How do you cover a patch of aromatic and aliphatic side chains when it is ringed by charges of both signs? That is the problem at this site on a putative lumazine-binding protein from Moraxellaceae, where strands and a neighbouring helix present tyrosine, valine, isoleucine and phenylalanine among glutamates, arginines and glutamines. All structures and binding effects here are inferred by computation, not observed in experiments.

Target sequence: MSELAAIEAVIHAYFQGLHQGNPDLVQKAFLPEAEIFGYYEGELVTITLREYLNILKRQSPPVLLGEEFDMLISGIDQIGRIASVRTRYLFQALRYTEYLALLNIDGDWKIVNKTFHHDPD

Starting minibinder, 69 residues: RTIREKLRAKLIFIARQIPNPGDPEDNRIERLIRSPDVDDFEEGADLFIDRYPEVFDGDEDVEAFRRSR

Co-folded model of the target and the binder:
């Protein structure tokens, strides 16, 4: 499997975790130390992976709300053991754009940082 | 950012992630946390944290908020 294909597999598992409300899929895609930063309704949000997983365990996921799966990778830039991925997806009636930073750690690609915003901002 | 400002942004984000449409207590909490009045925000934050304790377990912003009072 190419490095790009391996990265895509990690991101698609992450998408399934978001859409299905499966925190284990999201957790497996991330390094435990990963941090999440973004803008929500114009305000800076900073959370840890632990906090993010606690939210996911409690929320009503897109699949239970009848929302269509609409999540795509819009770009991948990989050099050696680092990568940057741009995503775009529908989640709970908002359109998100994210940049994900990944590292290859012992042969496994892991998300170490997520930045996000949604439209309309 | 102040502890209150950081927590407010997080609580608004979480309130939109855990929907319970039409529940009067959830609606009241969201109204309080969105209020510009400091007393309203602090009441709303306390109510929200107590209502969803598992979401906030180990949350450093919650711990800092509680220590500041």
């Amino acid at each position: 499997m190419s490095e790009l294909a391996a990265i895509e597999a990690v991101i698609h598992a992450y998408f399934q975790g978001l859409h299905q409300g499966n925190p284990d899929l999201v957790q497996k895609a991330f390094l435990p130390e990963a941090e999440i930063f973004g803008y929500y309704e114009g305000e800076l949000v900073t959370i840890t992976l632990r906090e993010y997983l606690n939210i996911l365990k409690r929320q009503s996921p897109p699949v239970l709300l009848g929302e269509e799966f609409d999540m795509l990778i819009s770009g991948i830039d990989q050099i050696g053991r680092i990568a940057s991925v741009r995503t775009r997806y529908l989640f709970q009636a908002l359109r998100y754009t994210e940049y994900l930073a990944l590292l290859n750690i012992d042969g496994d690609w892991k998300i170490v940082n997520k930045t996000f915003h949604h439209d309309p901002d | 950012r102040t502890i209150r400002e950081k927590l407010r942004a997080k609580l608004i984000f979480i309130a939109r992630q855990i929907p319970n449409p039409g529940d009067p207590e959830d609606n009241r909490i969201e109204r309080l946390i969105r209020s510009p009045d400091v007393d309203d925000f602090e009441e709303g934050a306390d109510l929200f944290i107590d209502r969803y304790p598992e979401v906030f377990d180990g949350d450093e912003d919650v711990e800092a908020f509680r220590r500041s009072r």

The binder lays its first helix across the site, with F13 against target Y40, V45, I55 and F116. Binder K10 and R34 form salt bridges with target E51 and E41 respectively, and a later binder loop lies by target E51 and R58. Each variant is built on the best design so far, and its mutations are kept only if it improves on that design.

The first variant is K6A+F13Y+I18V+R34V. Along with F13 and the salt-bridging R34, it changes K6, which grazes target T46, and I18, which rests on target R58. This form of the binder is predicted to grip the target less tightly. Y13 trades target F116 for I47, V18 reaches target I55 as well as R58, and A6 and V34 make no lasting contact. Losing the salt bridge is a plausible cost, though no mutation is isolated.

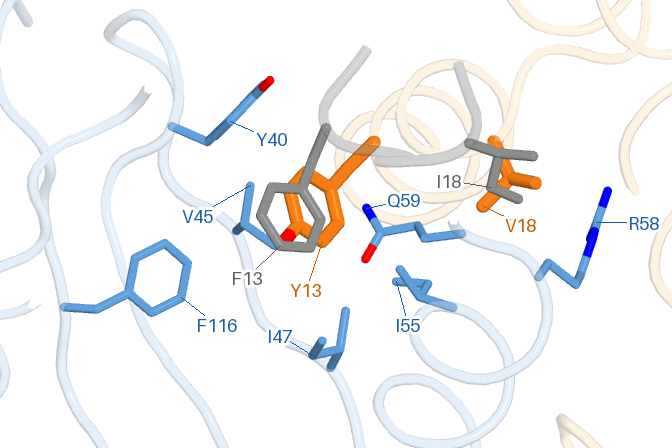
F13Y and I18V near target Y40, V45, I47, I55 and R58, with old side chains gray, new ones orange and target residues blue. Here and below, any dashes link polar atoms that lie close in one sampled model; the description keeps to bonds found in a majority of the models.

R1D+E54Q changes the N-terminal arginine, which lies against target L44 and hydrogen bonds to its backbone, and a loop glutamate that brushes target N54. Introducing the pair lowers predicted affinity. The variant cannot be placed reliably, so its contacts are unknown, but an aspartate may be unwelcome beside the strand carrying target E43.

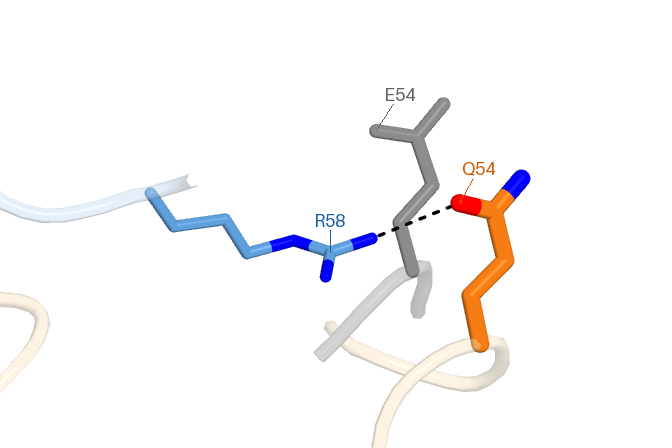
E54Q shown with target R58.

In F13M+V55A, the ring on the hydrophobic patch is replaced along with a loop valine that leans on target R58. Against the best design so far, this set is predicted to underperform badly, and no dependable binding mode emerges. Flexible methionine may fill the space less well than a flat ring, while alanine offers the arginine less surface.

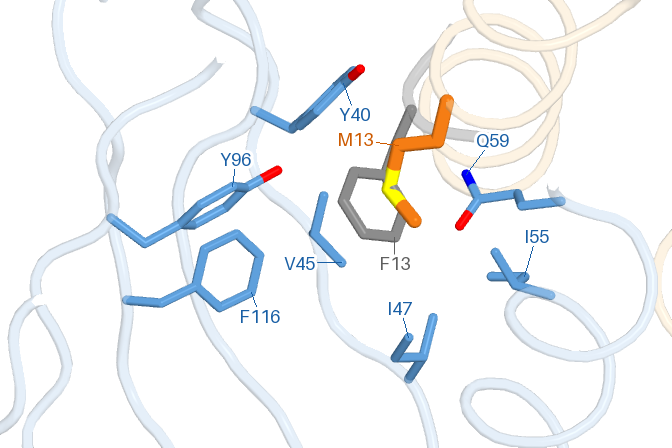
F13M among target Y40, V45, I47, I55 and F116.

K10D+D59E alters both neighbours of target E51: K10 pairs with it while lying across target I47, and loop residue D59 sits against it despite their like charges. This form is expected to hold the target far less tightly. Its geometry is uncertain, but exchanging a salt bridge for a cluster of carboxylates would probably be repulsive.

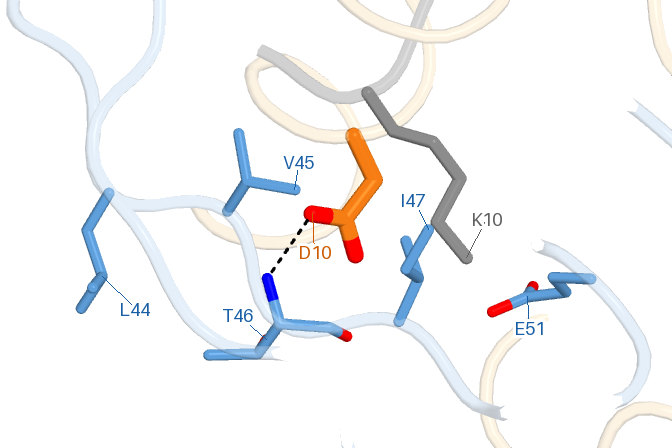
K10D beside target V45, I47 and E51.

Next is A9L+Q17N+E54M. Binder Q17 contacts target I55 and makes a backbone hydrogen bond to target Q92, whereas A9 only skims target E43, L44 and V45, and E54 skims target N54. These mutations sharply lower computed affinity and leave no trustworthy pose. Asparagine may be too short to reach target I55, or leucine may crowd the strand.

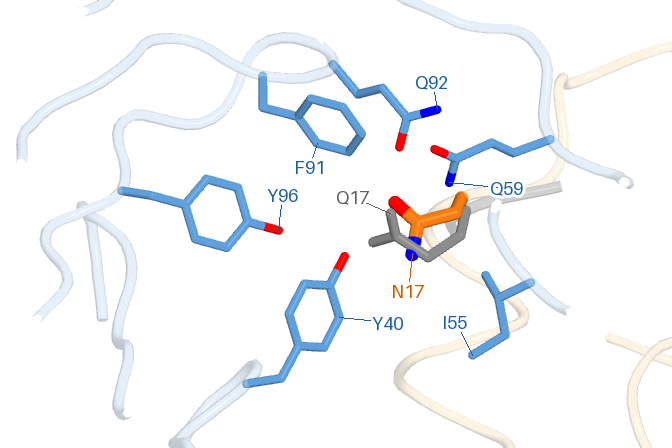
Q17N, with the variant laid onto the earlier design's pose, near target I55, F91 and Q92.

F13L+Q17D+I18A changes the first-helix residues that meet the target's hydrophobic patch, its Q92 and its R58. The set is predicted to fall far short of the best design so far. There is no reliable complex to inspect, but every mutation trims a contacting side chain, and aspartate would bring charge close to nonpolar surface.

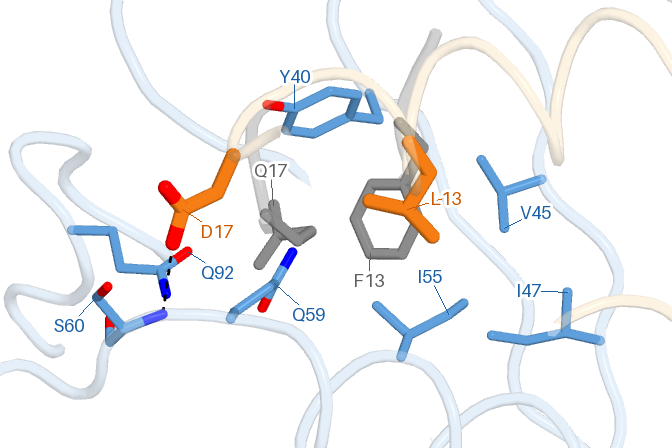
F13L and Q17D with target Y40, V45, I55 and Q92.

In A9I+R16M+Y52Q+E60H, the firm contacts at stake are binder R16 with target Y40 and binder Y52 with target R58. A9 and E60 touch the target only lightly. The modelled grip is weaker. The binder shifts, all the new side chains make only glancing contact, R1 leaves target L44, and F13 leaves target F116. Binder I14 and V55 gain contact with target E51, but that apparently does not compensate.

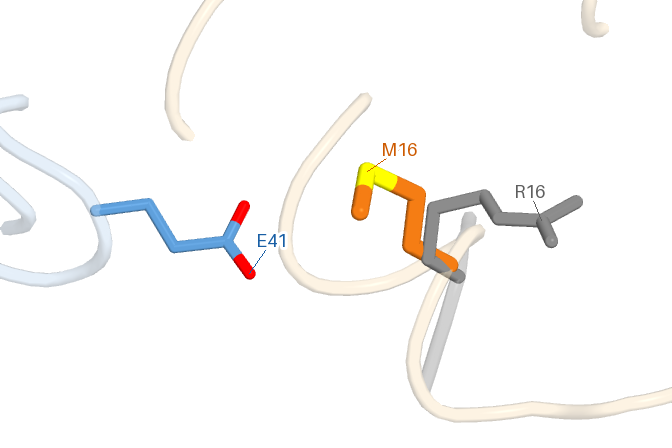
R16M near target E41, with the old binder laid onto the new pose.

I18Q+E54H+V55L reworks the area around target R58, which both I18 and V55 lean on, with E54 just reaching target N54. Introducing it reduces expected affinity. The binder's placement is unresolved, though the compact branched side chains may simply fit the arginine's hydrocarbon stem better.

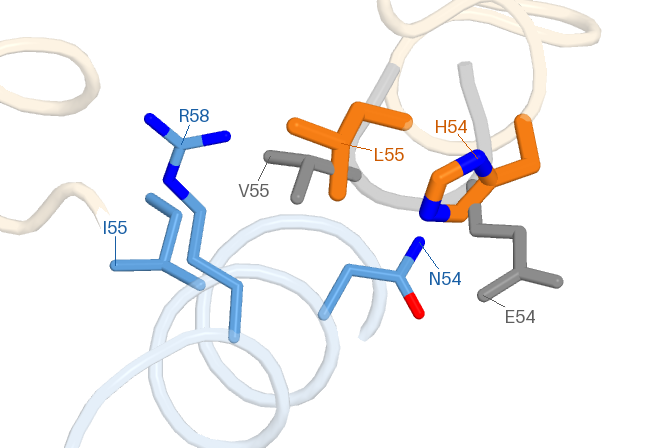
V55L and E54H beside target N54, I55 and R58.

R1L+Q17T+D59R involves separate spots: R1 at target L44, Q17 at target I55 and Q92, and D59 at target E51. In the prediction it trails the best design so far by a wide margin, without a settled pose. Arginine could in principle pair with target E51, so either it does not fit or the other mutations cost more than it gains.

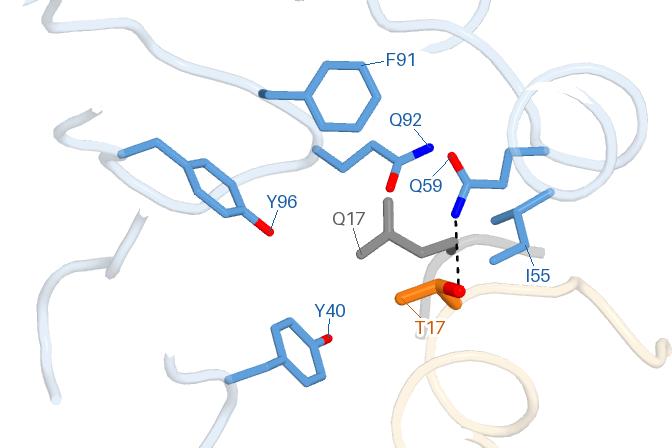
Q17T among target Y40, I55, F91 and Q92.

Q17N+D57W shortens the glutamine on target I55 and replaces a loop aspartate that lightly touches target R50 and N54. This form is predicted to bind much less tightly, and its orientation is unclear. Q17N has now appeared in two heavy losses with different partners, which casts suspicion on it, although the bulky tryptophan could also be responsible.

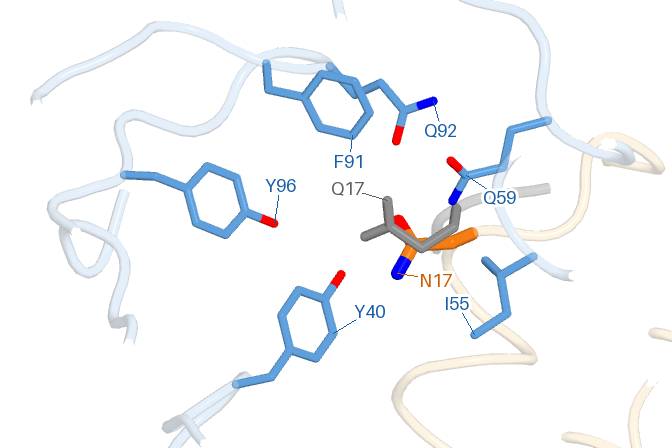
Q17N with target I55, Q59, F91 and Q92.

A9R+F13L+E54L replaces the ring on the patch and the marginal contacts by target E43 and N54. The mutations greatly lower predicted affinity. No convincing complex results, but as with the earlier F13L variant, leucine may be a poor substitute for a ring next to target Y40 and F116.

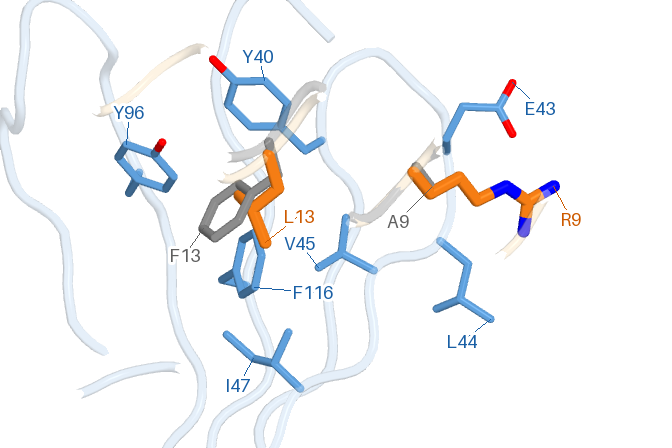
F13L and A9R, with the variant laid onto the earlier design's pose, near target Y40, E43, V45 and F116.

I12Q+F13Y+I18L+E54V changes I12, at the fringe of target Y40 and E41, together with F13 on the patch, I18 on target R58 and E54 near target N54. The set is computed to underperform the best design so far severely. With no credible pose, contacts cannot explain the loss or assign it to one mutation.

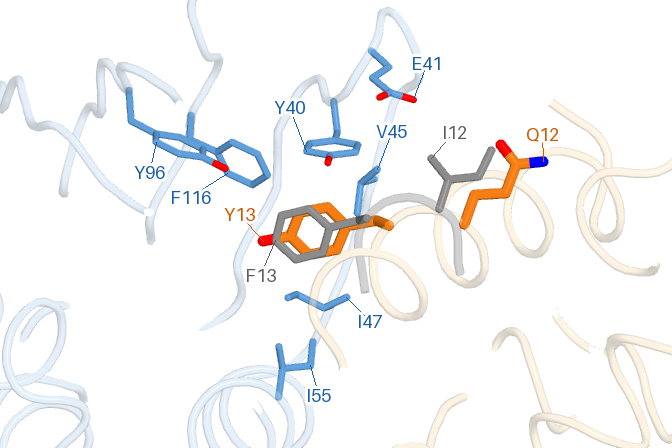
F13Y and I12Q near target Y40, E41, V45 and F116.

R1N+I18E+D57W replaces the residues that meet target L44, target R58 and, faintly, target R50 and N54. This form is expected to grip far more weakly, and it cannot be positioned with confidence. Glutamate looks like a natural partner for target R58, but any attraction seems insufficient to offset what the set gives up.

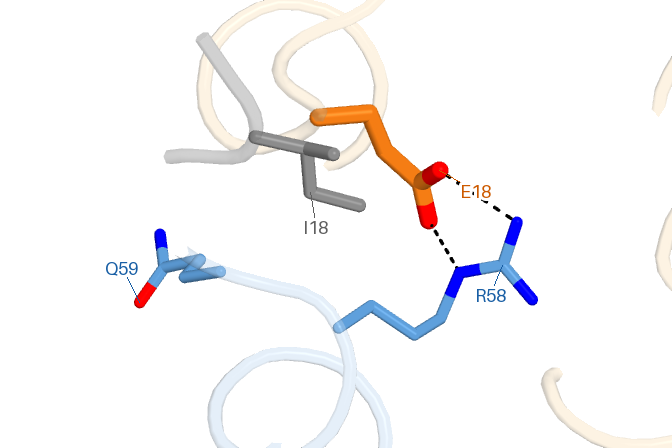
I18E beside target R58 and Q59.

I3P+Q17I, still made on the starting design, changes a residue with no lasting target contact and the glutamine at target I55 and Q92. Introducing the pair raises predicted affinity greatly, and both mutations are carried forward. I17 keeps the contact with target I55 and the hydrogen bond to target Q92, which needs only the binder's backbone. Binder R16 gains target L94 and a hydrogen bond to the backbone of target Q92, while F13 loses target I55. Isoleucine probably suits this nonpolar spot better than the polar residues tried, though proline near the start of the helix may also contribute.

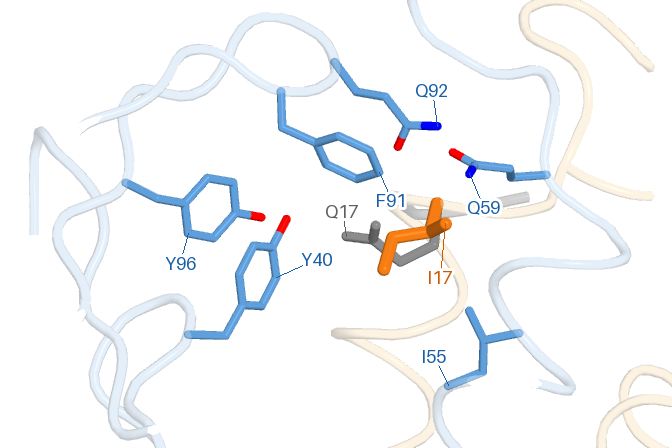
Q17I among target Y40, I55, Q59, F91 and Q92.

K10R+F13I+D59F changes the lysine on target I47 and E51, the ring on target Y40, V45 and F116, and the aspartate beside target E51. It is predicted to perform far below the new best design so far. Its binding mode is undetermined, but once again an aliphatic residue at binder position 13 accompanies a large loss.

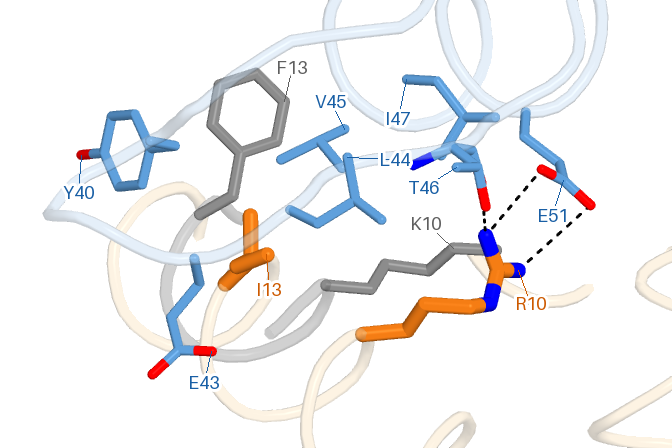
F13I and K10R with target Y40, V45, I47 and E51.

In R16W+I18R+D59R, R16 starts out against target Y40, L94 and the Q92 backbone, I18 against target I55 and R58, and D59 against target E51. This form has a much weaker modelled grip. The binder moves, leaving W16 and R18 only grazing the region of target R58 and R59 without a steady partner. Binder D57 also loses a backbone hydrogen bond to target R50. Repulsion between R18 and target R58 could be a cause, as could the loss of R16's contacts.

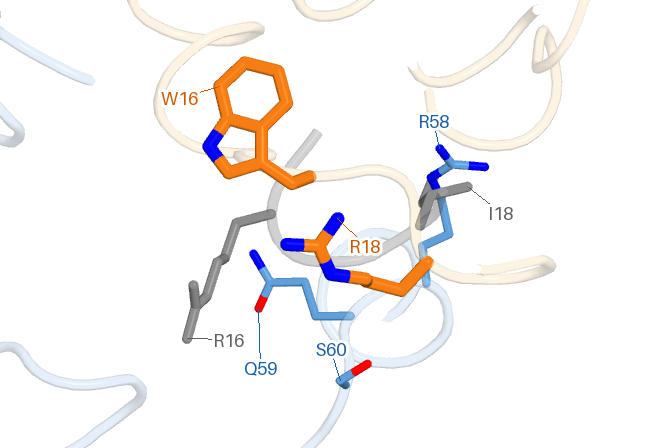
R16W and I18R near target R58, Q59 and S60, with the old binder laid onto the new pose.

I14T+R51T+D59N alters I14 on target I55, a third-helix arginine with no steady target contact, and the aspartate next to target E51. These mutations raise computed affinity, so all three join I3P+Q17I. T14 and N59 keep the same partners. Binder R1 gains a hydrogen bond to target T46, R8 a salt bridge with target E43, and I12 contact with target E41, while R16 lets go of target Q92 and L94, and I18 of target I55. A likely benefit, though not isolated, is that asparagine removes the repulsion with target E51 at almost unchanged size, unlike the larger replacements tried.

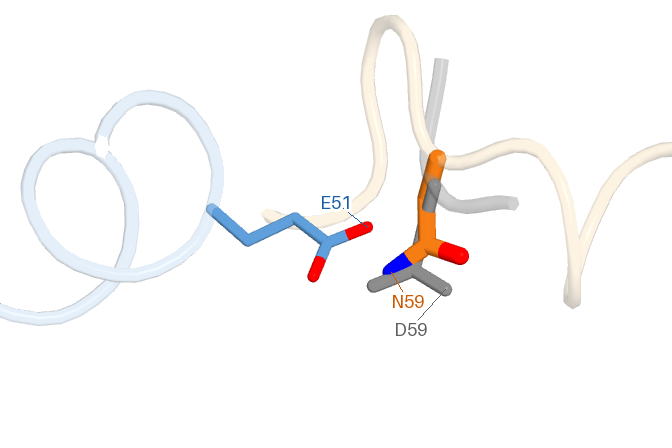
D59N beside target E51.

F13Y+P19L+D40E+E54D comes at a point where F13 touches target Y40, V45, I47, Y52, I55 and F116, and E54 forms a salt bridge with target R58. Binder P19 and D40 have no persistent contacts. The set is predicted to outperform the best design so far, and it is kept. Y13 retains the ring's partners except target Y52, D54 preserves the salt bridge, and L19 and E40 stay unengaged. Binder R16 regains target Q92 and L94, and I17 reaches target F91, while the contacts just gained by R1, R8 and I12 disappear. The helix may be seated a little differently. Since F13Y also appeared in two losing variants, tyrosine seems compatible here without being the demonstrated cause.

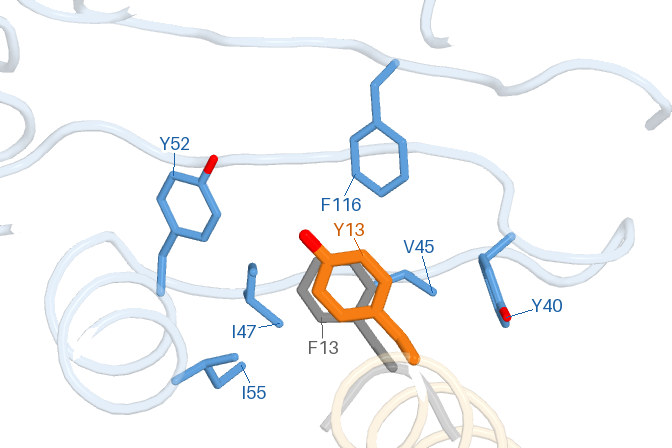
F13Y among target Y40, V45, I47, Y52, I55 and F116.

Y13H+R16K changes the tyrosine spanning the patch and the arginine on target Y40, L94 and the Q92 backbone. This form is predicted to grip far less tightly. H13 reaches only target Y40 and V45, losing I47, I55 and F116. K16 stays on target Y40 but turns to hydrogen bond with the backbone of target E41, and binder R1 moves from target L44 to T46. The smaller, more polar ring probably covers too little of the patch, and lysine may be unable to reproduce arginine's interactions.

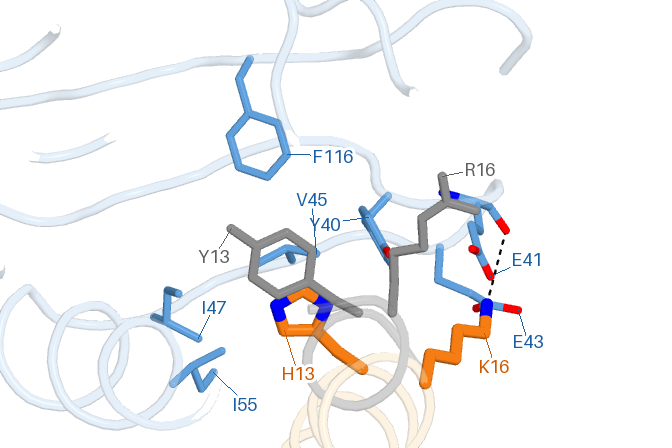
Y13H and R16K with target Y40, E41, V45, I47, I55 and F116.

The best design overall carries I3P+F13Y+I14T+Q17I+P19L+D40E+R51T+E54D+D59N. It is predicted to bind far better than the start, and its interface is modelled with confidence.

Final sequence: RTPREKLRAKLIYTARIILNPGDPEDNRIERLIRSPDVDEFEEGADLFIDTYPDVFDGNEDVEAFRRSR

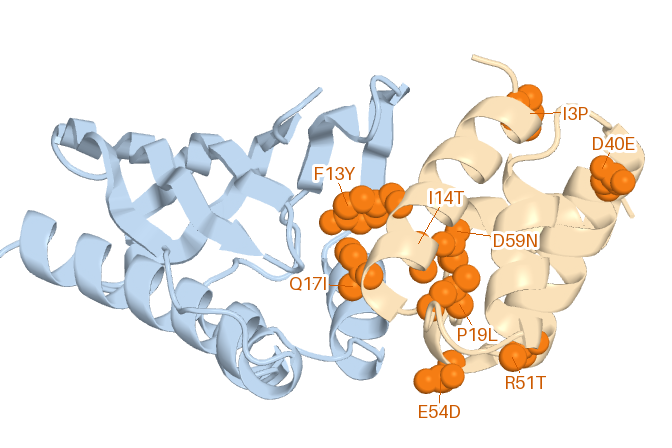
The whole final complex, with the target pale blue, the binder pale orange and side chains that differ from the start as orange spheres.

So what does this target want? Every variant combines mutations, so preferences at single positions remain inferences. The predictions favor a binder helix with phenylalanine or tyrosine at position 13, covering target Y40, V45, I47, I55 and F116, and isoleucine at 17 against target I55 and F91. They also favor keeping binder R16 for target Y40, L94 and the Q92 backbone, and branched nonpolar residues, I18 and V55, against target I55 and R58. Threonine is accommodated at binder position 14.

Around that core, the favored design matches the target's charges: binder K10 with target E51, R34 with target E41, D54 with target R58 and D57 with target R50. A small neutral N59 sits beside target E51, and R1 holds the backbone of target L44. The predictions argue against aliphatic residues, methionine or histidine at binder position 13, short polar residues at 17, charge of either sign at 18, and acids crowded around target E51.